Reshaping a nanobody against a bacterial cytochrome c domain-containing protein

The surface covered by this nanobody was made of a short helix, the loops that follow it, and the C-terminal tail of the target, a bacterial cytochrome c domain-containing protein. It offered several acidic side chains, a few nonpolar ones, and backbone groups available for hydrogen bonding. Every structure and binding outcome described here was predicted by computer, not measured.

Target sequence: MSGIQWPRVKQILDGAMERWKTEHGRDAKMRGAHEGRISWNTKEDLATSSPYDKVLIDPDKVGNGRSAETNLIRILRGPIGGYRRMPSGGPYLTREEIEEIATWIDAGMPD

Starting nanobody: QVQLVESGGGLVQAGGSLRLSCAASGSIFNIILEGWYRQAPGKQRELVATITSRGLIKYADSVKGRFTISRDNAKNTVYLQMNSLKPEDTAVYYCRHVKLGRNGFETYWGQGTQVTVSS

Computed backbone of the complex, before any changes:
Amino acid sequence: MSGIQWPRVKQILDGAMERWKTEHGRDAKMRGAHEGRISWNTKEDLATSSPYDKVLIDPDKVGNGRSAETNLIRILRGPIGGYRRMPSGGPYLTREEIEEIATWIDAGMPD
Amino acid sequence: QVQLVESGGGLVQAGGSLRLSCAASGSIFNIILEGWYRQAPGKQRELVATITSRGLIKYADSVKGRFTISRDNAKNTVYLQMNSLKPEDTAVYYCRHVKLGRNGFETYWGQGTQVTVSS
């Protein structure tokens, strides 16, 4: 398992939002479709996010090779039950960026 | 370190009620999830009820409408009210806390408390 740490994950997520903002000409957080938002100013913000009353990172899926079952990884890879792939409308994270986040979750979400 | 002490288990007739308590002590900062799991003989430990730090509650389908999880923050205690108990609820019930630490998630378990429901 890689030594991926929180600052890299934050960088990936921040970068995705900057690409989204450039493409759409506005801040994603201003859209009503982001009610019950995912936030990641800190690791704690991401870890406790529950958009639409759904746990984003199920603690039972952390540190045990089950990161792909988390709602975070699932929504980054494609839609879930009527919810659009994140970020809505793209541009999306690359396969490599998503795998880095998945690896970090499988490592226990270290700082 | 987090120490968890469960209490409230015992023997009860079918249709009866029990209230489980889980008192937490030690370094209880950054607890992001609290919950109850159970394990019957010969079966895997299964989720019964969880409550997140943001107040999101989840129940196993088999206990919805009968069990209620709640928290008393002043006492650092989480409860499981178990009503309309059935023999299939017989199990050792474990309290779980998940703490978010610098090295990732830290899971703490209580010692377990036996619940036996006689027909």
């Amino acid at each position: 398992m890689s030594g991926i740490q929180w600052p890299r994950v934050k960088q990936i997520l921040d970068g995705a939002m900057e690409r989204w903002k450039t493409e759409h000409g506005r801040d994603a957080k201003m859209r009503g479709a982001h009610e019950g938002r995912i936030s990641w100013n800190t690791k704690e913000d991401l870890a406790t996010s529950s958009p639409y009353d759904k746990v984003l990172i199920d603690p039972d899926k952390v540190g045990n090779g089950r990161s792909a079952e988390t709602n975070l990884i699932r929504i980054l890879r494609g839609p879930i039950g009527g919810y659009r792939r994140m970020p809505s409308g793209g541009p999306y994270l690359t396969r490599e960026e998503i795998e880095e986040i998945a690896t970090w979750i499988d490592a226990g979400m270290p700082d | 370190q987090v120490q968890l002490v469960e209490s409230g288990g015992g023997l009860v007739q079918a249709g009866g009620s029990l209230r489980l308590s889980c008192a937490a002590s030690g370094s209880i900062f950054n607890i992001i999830l609290e919950g109850w799991y159970r394990q019957a003989p010969g079966k895997q430990r299964e989720l019964v009820a969880t409550i997140t730090s943001r107040g999101l509650i989840k129940y196993a389908d088999s206990v919805k409408g009968r069990f209620t999880i709640s928290r008393d923050n002043a006492k650092n205690t989480v409860y499981l009210q178990m009503n309309s108990l059935k023999p299939e609820d017989t199990a050792v019930y474990y309290c779980r806390h998940v703490k978010l630490g610098r090295n990732g998630f830290e899971t703490y378990w209580g010692q377990g408390t036996q619940v036996t429901v006689s027909s």

Residues are numbered sequentially along each chain, not by an antibody scheme. At the start, the binder's CDR1 loop placed Ile32 against target Thr48 and Leu33 against target Pro59. In CDR2, Arg54 also held Thr48, while Leu56 lay across target residues 53 to 55. CDR3 reached from the target's helix to its tail. A script chose the mutations, making each mutant from the best design so far, called the working design.

With V98R/G101S/R102F in place, the target was predicted to be engaged less well than by the starting design. In CDR3, Val98 had rested on target Pro59, Gly101 had made a backbone hydrogen bond to target Lys43, and Arg102 had formed a salt bridge and a backbone bond with target Asp111. The mutant had no reliable pose. Putting a charge against proline and removing one beside aspartate were both plausible costs.

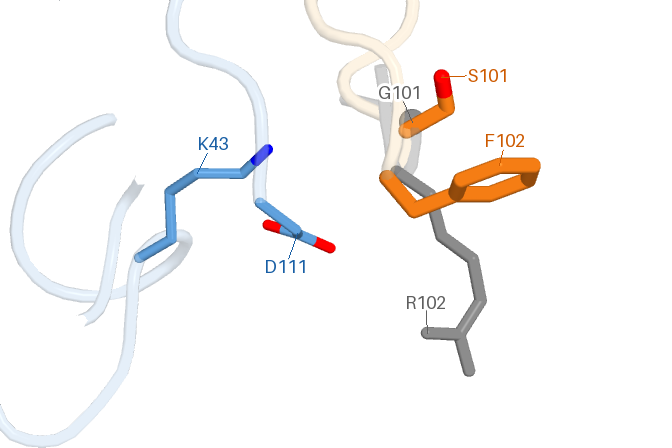
R102F and G101S near target Lys43 and Asp111, with old side chains gray, new ones orange and target residues blue. These views use one predicted model apiece and draw its polar contacts as dashes; the text goes by what most predictions agree on, which may be fewer bonds.

After I32S/L56I, the binder was expected to bind about as before, and the starting design was kept. Ser32 only grazed target Thr48, and Ile56 touched target Ser50 and Asp53 in place of Asp53, Lys54 and Val55. Hydrogen bonds also shifted: binder Tyr37 lost target Asp60, Arg102 gained target Lys43, and Gly104 took over from Phe105 at target Gly108. Gains and losses may have cancelled.

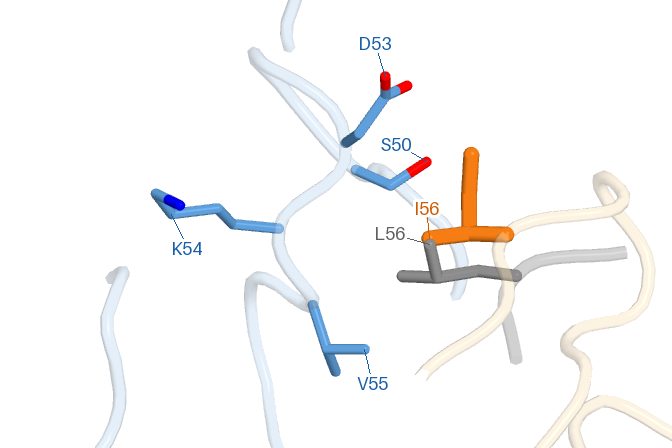
L56I beside target Ser50, Asp53, Lys54 and Val55.

Prediction placed L56R/L100H below the working design. Both leucines had supplied packing, Leu56 around target Val55 and Leu100 against target Lys43 and Glu44. Even charged residues have nonpolar stems, which leucine may have covered better than the polar replacements, though the new pose was too uncertain to tell.

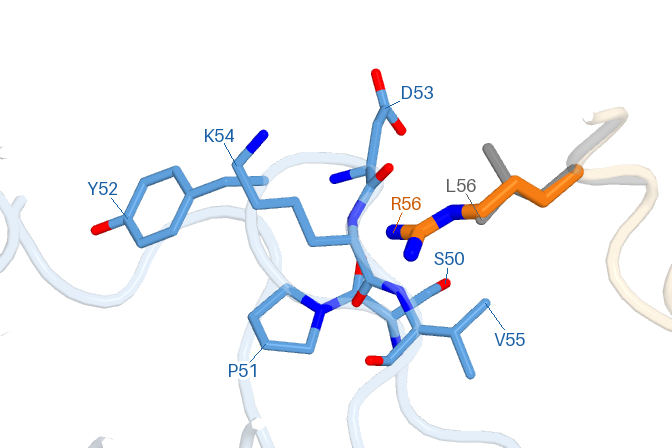
L56R laid onto the earlier pose, near target Ser50, Asp53 and Val55.

With I32H/R102W/G104F, modelled engagement was weaker, and no clear pose emerged. Rings replaced the isoleucine on target Thr48, the arginine paired with target Asp111, and a glycine that had skimmed target Lys43 and residues 108 to 110. Crowding near the tail was one possible cause.

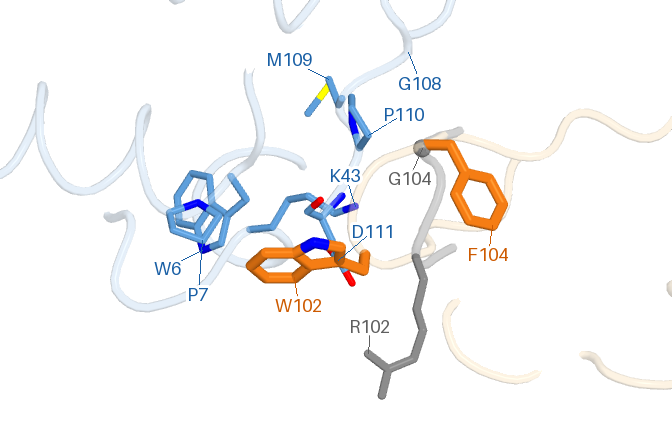
R102W and G104F laid onto the earlier pose, near target Lys43, Gly108, Pro110 and Asp111.

After T52D/R54G/N103Q, the binder was predicted to bind more loosely, without a settled pose. Thr52 had only brushed target Val55, and Asn103 target Gly108 and Pro110. Arg54, however, had packed on target Thr48 and hydrogen-bonded to its side chain and backbone. Glycine cannot reproduce that grip, making R54G the likeliest suspect.

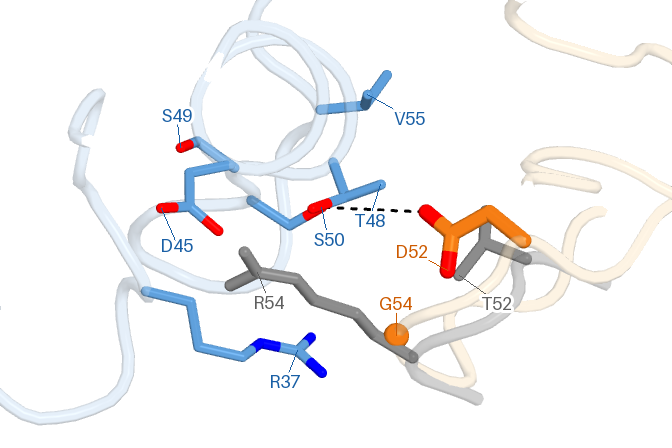
R54G and T52D near target Asp45, Thr48 and Val55.

R54S/G101S also ranked below the working design in prediction, its placement unresolved. Serine was probably too short to replace Arg54's bonds to target Thr48. Ser101 could in principle keep the backbone bond to target Lys43, but its effect was not isolated.

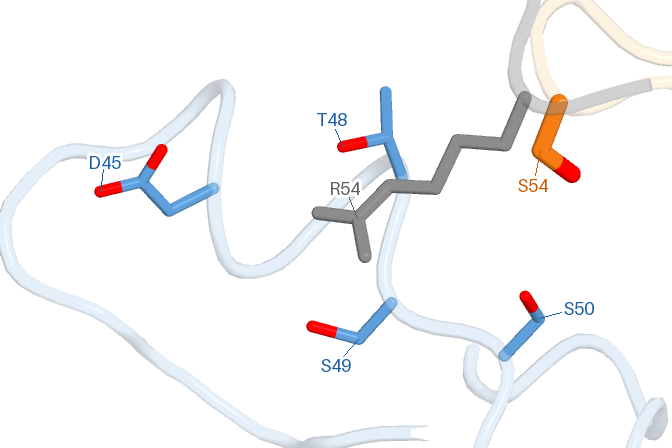
R54S near target Asp45, Thr48, Ser49 and Ser50.

With R54S/L56Y/G104W, the computed hold on the target was poorer, and the pose was undetermined. This mutant again removed the arginine at target Thr48, while adding large rings beside target Val55 and Gly108. Any of the three could have been responsible.

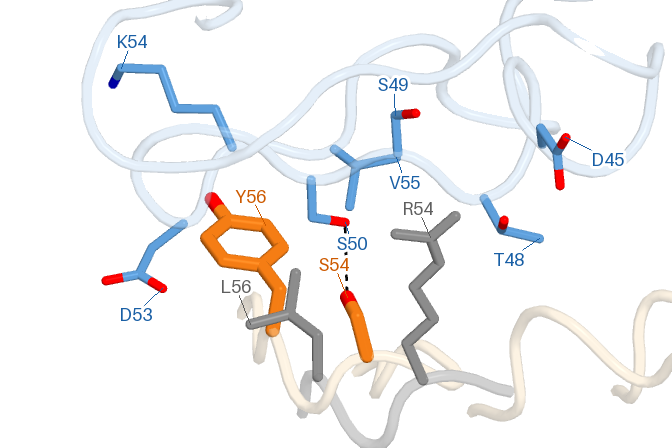
L56Y and R54S near target Thr48, Asp53, Lys54 and Val55.

After L56F, binding was expected to loosen. As a lone mutation, it tied the loss to position 56. No dependable pose was found, but the target surface at Asp53, Lys54 and Val55 seemed to accommodate a branched aliphatic chain better than a rigid ring.

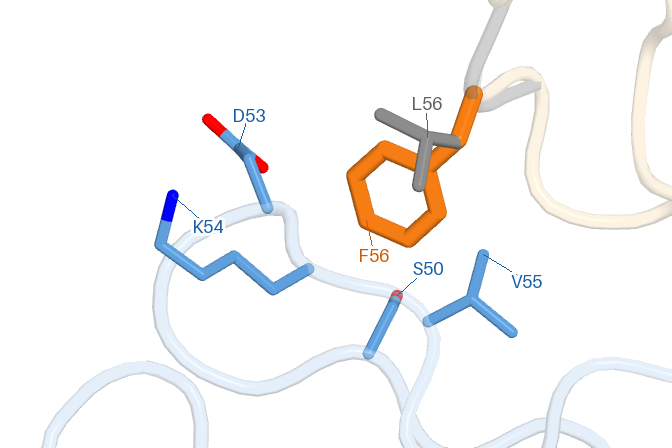
L56F laid onto the earlier pose, beside target Ser50, Asp53, Lys54 and Val55.

Prediction put E34K/N103V above the working design, and it took over that role. Position 34 had no steady target contact before or after, whereas Val103 packed on target Gly108 and Pro110, which asparagine had only brushed. Hydrogen bonds appeared from binder Arg54, Arg102 and Gly104 to target Ser39, Lys43 and Gly108, respectively. The contacts of binder Leu33 with Pro59, Tyr37 with Asp60 and Leu56 with Lys54 lapsed. Nonpolar packing on proline was a reasonable explanation, although Lys34's positive charge might also have suited this acidic surface.

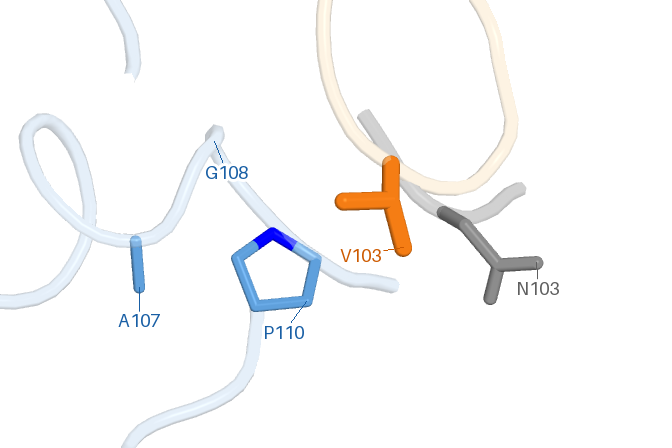
N103V beside target Ala107, Gly108 and Pro110.

With I32Y/R96Y, predicted engagement was far worse, and the pose became unreliable. Tyrosine could not replace the salt bridge between binder Arg96 and target Asp60. A second tyrosine may have been too large for Ile32's place on target Thr48.

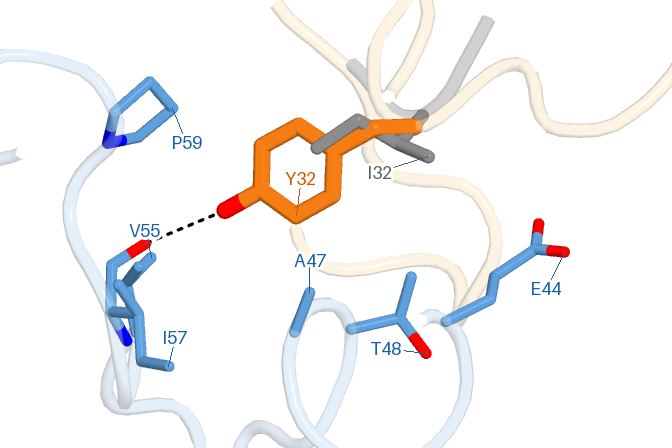
I32Y near target Glu44, Ala47, Thr48 and Pro59.

After R96N/F105W, the binder was expected to bind far more loosely, with no trustworthy pose. The salt bridge to target Asp60 was removed again, and the phenylalanine nestled among target Pro59, Val62 and Met109 was enlarged. Two large losses sharing a change at Arg96 suggested that its charge mattered, without proving it.

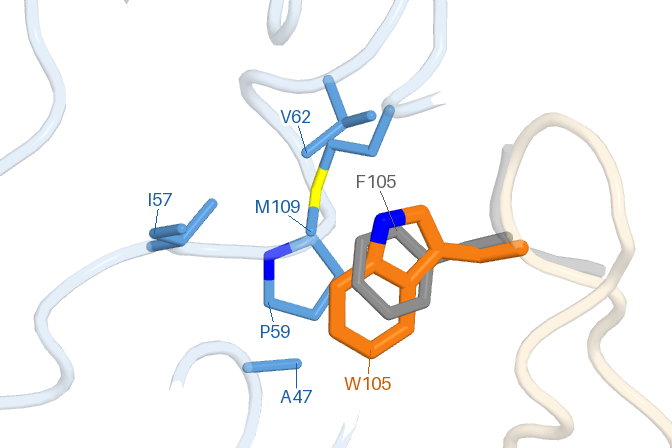
F105W near target Pro59, Val62 and Met109.

L100W/F105V fell below the working design in prediction and could not be placed with confidence. Tryptophan may have crowded target Lys43 and Glu44, where Leu100 had packed. Valine probably left part of the nonpolar patch at target Pro59, Val62 and Met109 uncovered.

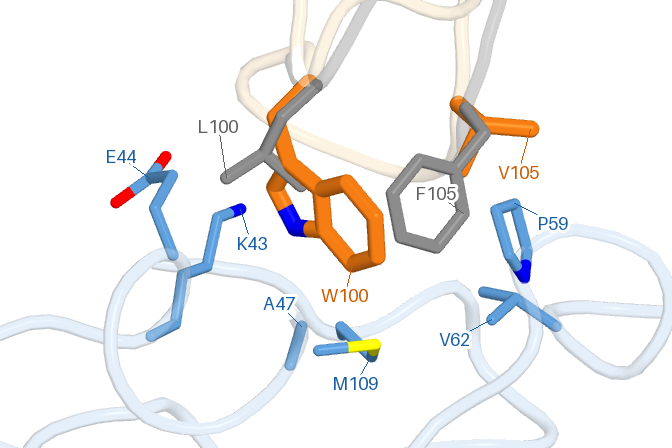
L100W and F105V near target Lys43, Glu44, Pro59, Val62 and Met109.

With N30L/L56V/R102S, the target was predicted to be engaged better, and this became the working design. In CDR1, Leu30 packed on target Glu44, which asparagine had hardly reached. Val56 touched target Val55 as well as Asp53, while binder Arg54 lost its bond to target Ser39. Ser102 gave up the salt bridge to target Asp111 but kept backbone bonds to that residue and Lys43. The bridge was therefore dispensable here, which weakened charge loss as an explanation for R102F and R102W.

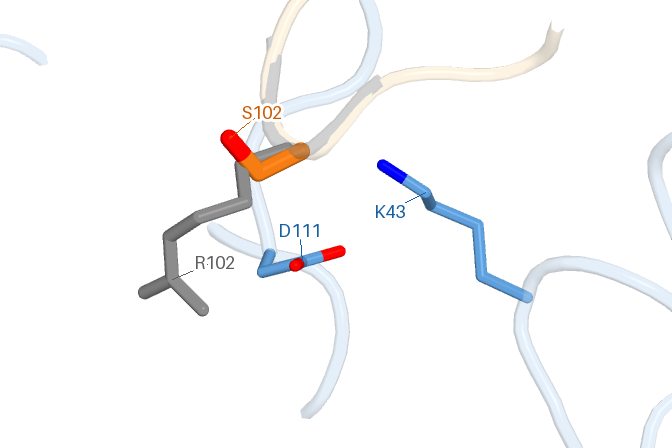
R102S beside target Lys43 and Asp111.

After G104N, binding was predicted to be far tighter, and the mutation was carried forward. Both glycine and asparagine made the same backbone hydrogen bond with target Gly108, so the contacts did not explain the gain. Asparagine can adopt some of glycine's unusual backbone angles while being less flexible, and might have steadied the loop.

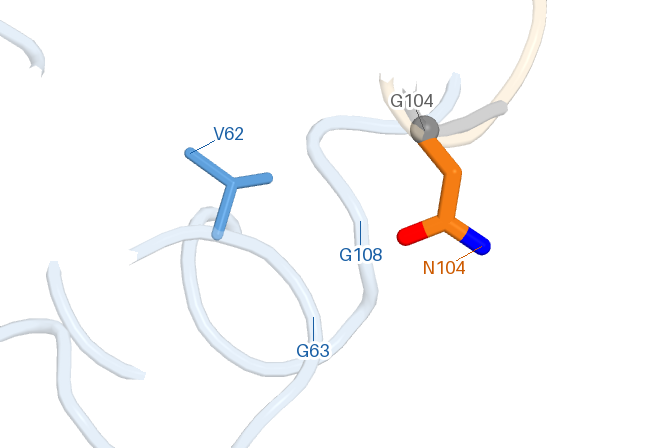
G104N near target Val62, Gly63 and Gly108.

Prediction placed S102V/V103L far below the working design, with no convincing pose. Branched valine may have disturbed the backbone bonds that Ser102 made to target Lys43 and Asp111. Alternatively, leucine may have been too long for Val103's seat on target Gly108 and Pro110.

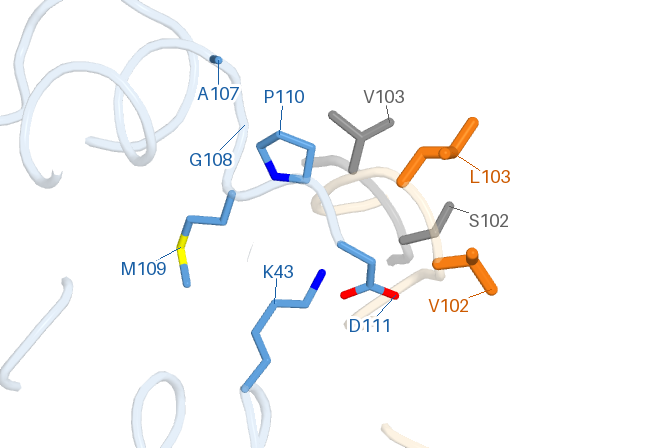
V103L and S102V near target Lys43, Gly108, Pro110 and Asp111.

With I32V/G101M, modelled engagement improved, and both mutations joined the working design. Val32 still packed on target Thr48, and Met101 retained the backbone bond to target Lys43. These unchanged contacts left the gain unexplained, but showed that position 101 need not be glycine.

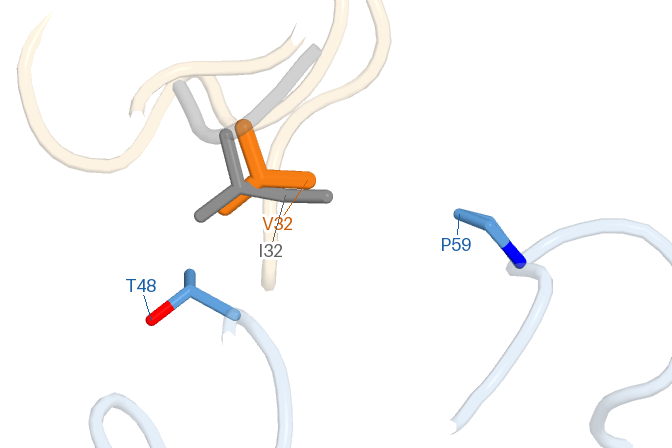
I32V near target Thr48 and Pro59.

After N104P, the binder was expected to bind far more loosely, and its pose was uncertain. Asn104 had been bonded through its backbone to target Gly108. Proline lacks an amide hydrogen and restricts backbone angles, so it probably disrupted that bond or the surrounding turn.

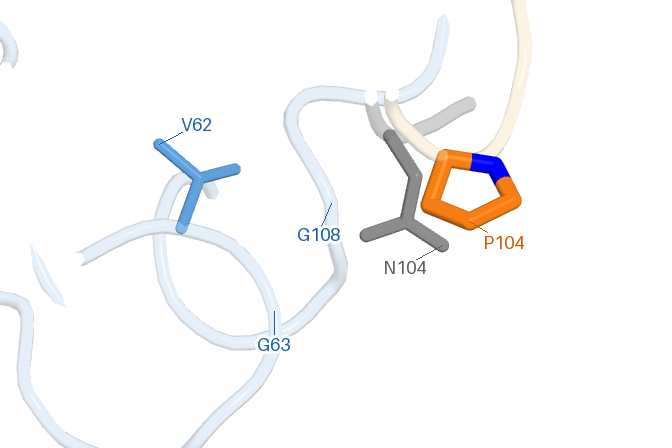
N104P near target Val62, Gly63 and Gly108.

R54Q/F105T ranked far below the working design in prediction. Gln54 still packed on target Thr48 but lost arginine's hydrogen bonds to it and to the backbone of target Asp45. Thr105 only grazed target Pro59, where phenylalanine had covered Pro59, Val62 and Met109. Binder Val98 and Leu100 also lost target Pro59 and Ala47, respectively, and a renewed contact between binder Val56 and target Val55 apparently did little to compensate.

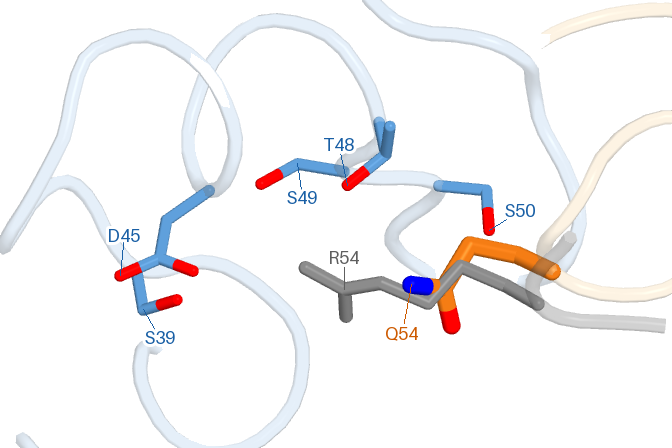
R54Q near target Ser39, Asp45 and Thr48.

The best design overall carried N30L/I32V/E34K/L56V/G101M/R102S/N103V/G104N. It had a confidently modelled interface and was predicted to bind far better than the start.

Final nanobody: QVQLVESGGGLVQAGGSLRLSCAASGSIFLIVLKGWYRQAPGKQRELVATITSRGVIKYADSVKGRFTISRDNAKNTVYLQMNSLKPEDTAVYYCRHVKLMSVNFETYWGQGTQVTVSS

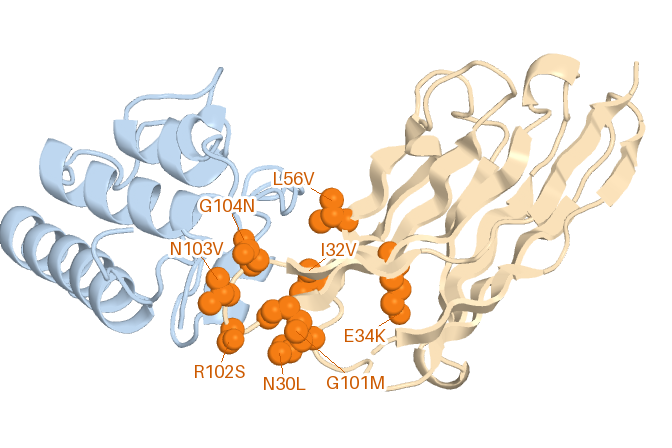
The final complex, with the target pale blue, the binder pale orange and the side chains that differ from the start as orange spheres.

For this target, the predictions favored keeping binder Arg54 at target Asp45 and Thr48, Arg96 at target Asp60, and Phe105 on target Pro59, Val62 and Met109. Every mutant altering these fared worse, although none was altered alone. Around them, the predictions favored aliphatic packing: leucines at binder positions 30 and 100 against the target's helix, and valines at 32, 56, 98 and 103.

Binder positions 101, 102 and 104 held target Lys43, Asp111 and Gly108 through backbone bonds, with methionine, serine and asparagine the best combination tried. The clearest things to avoid, each tested alone, were phenylalanine at 56 and proline at 104. Evidence from combined mutations also argued, less firmly, against rings at 32, 100, 102 and 104, and against shrinking Phe105.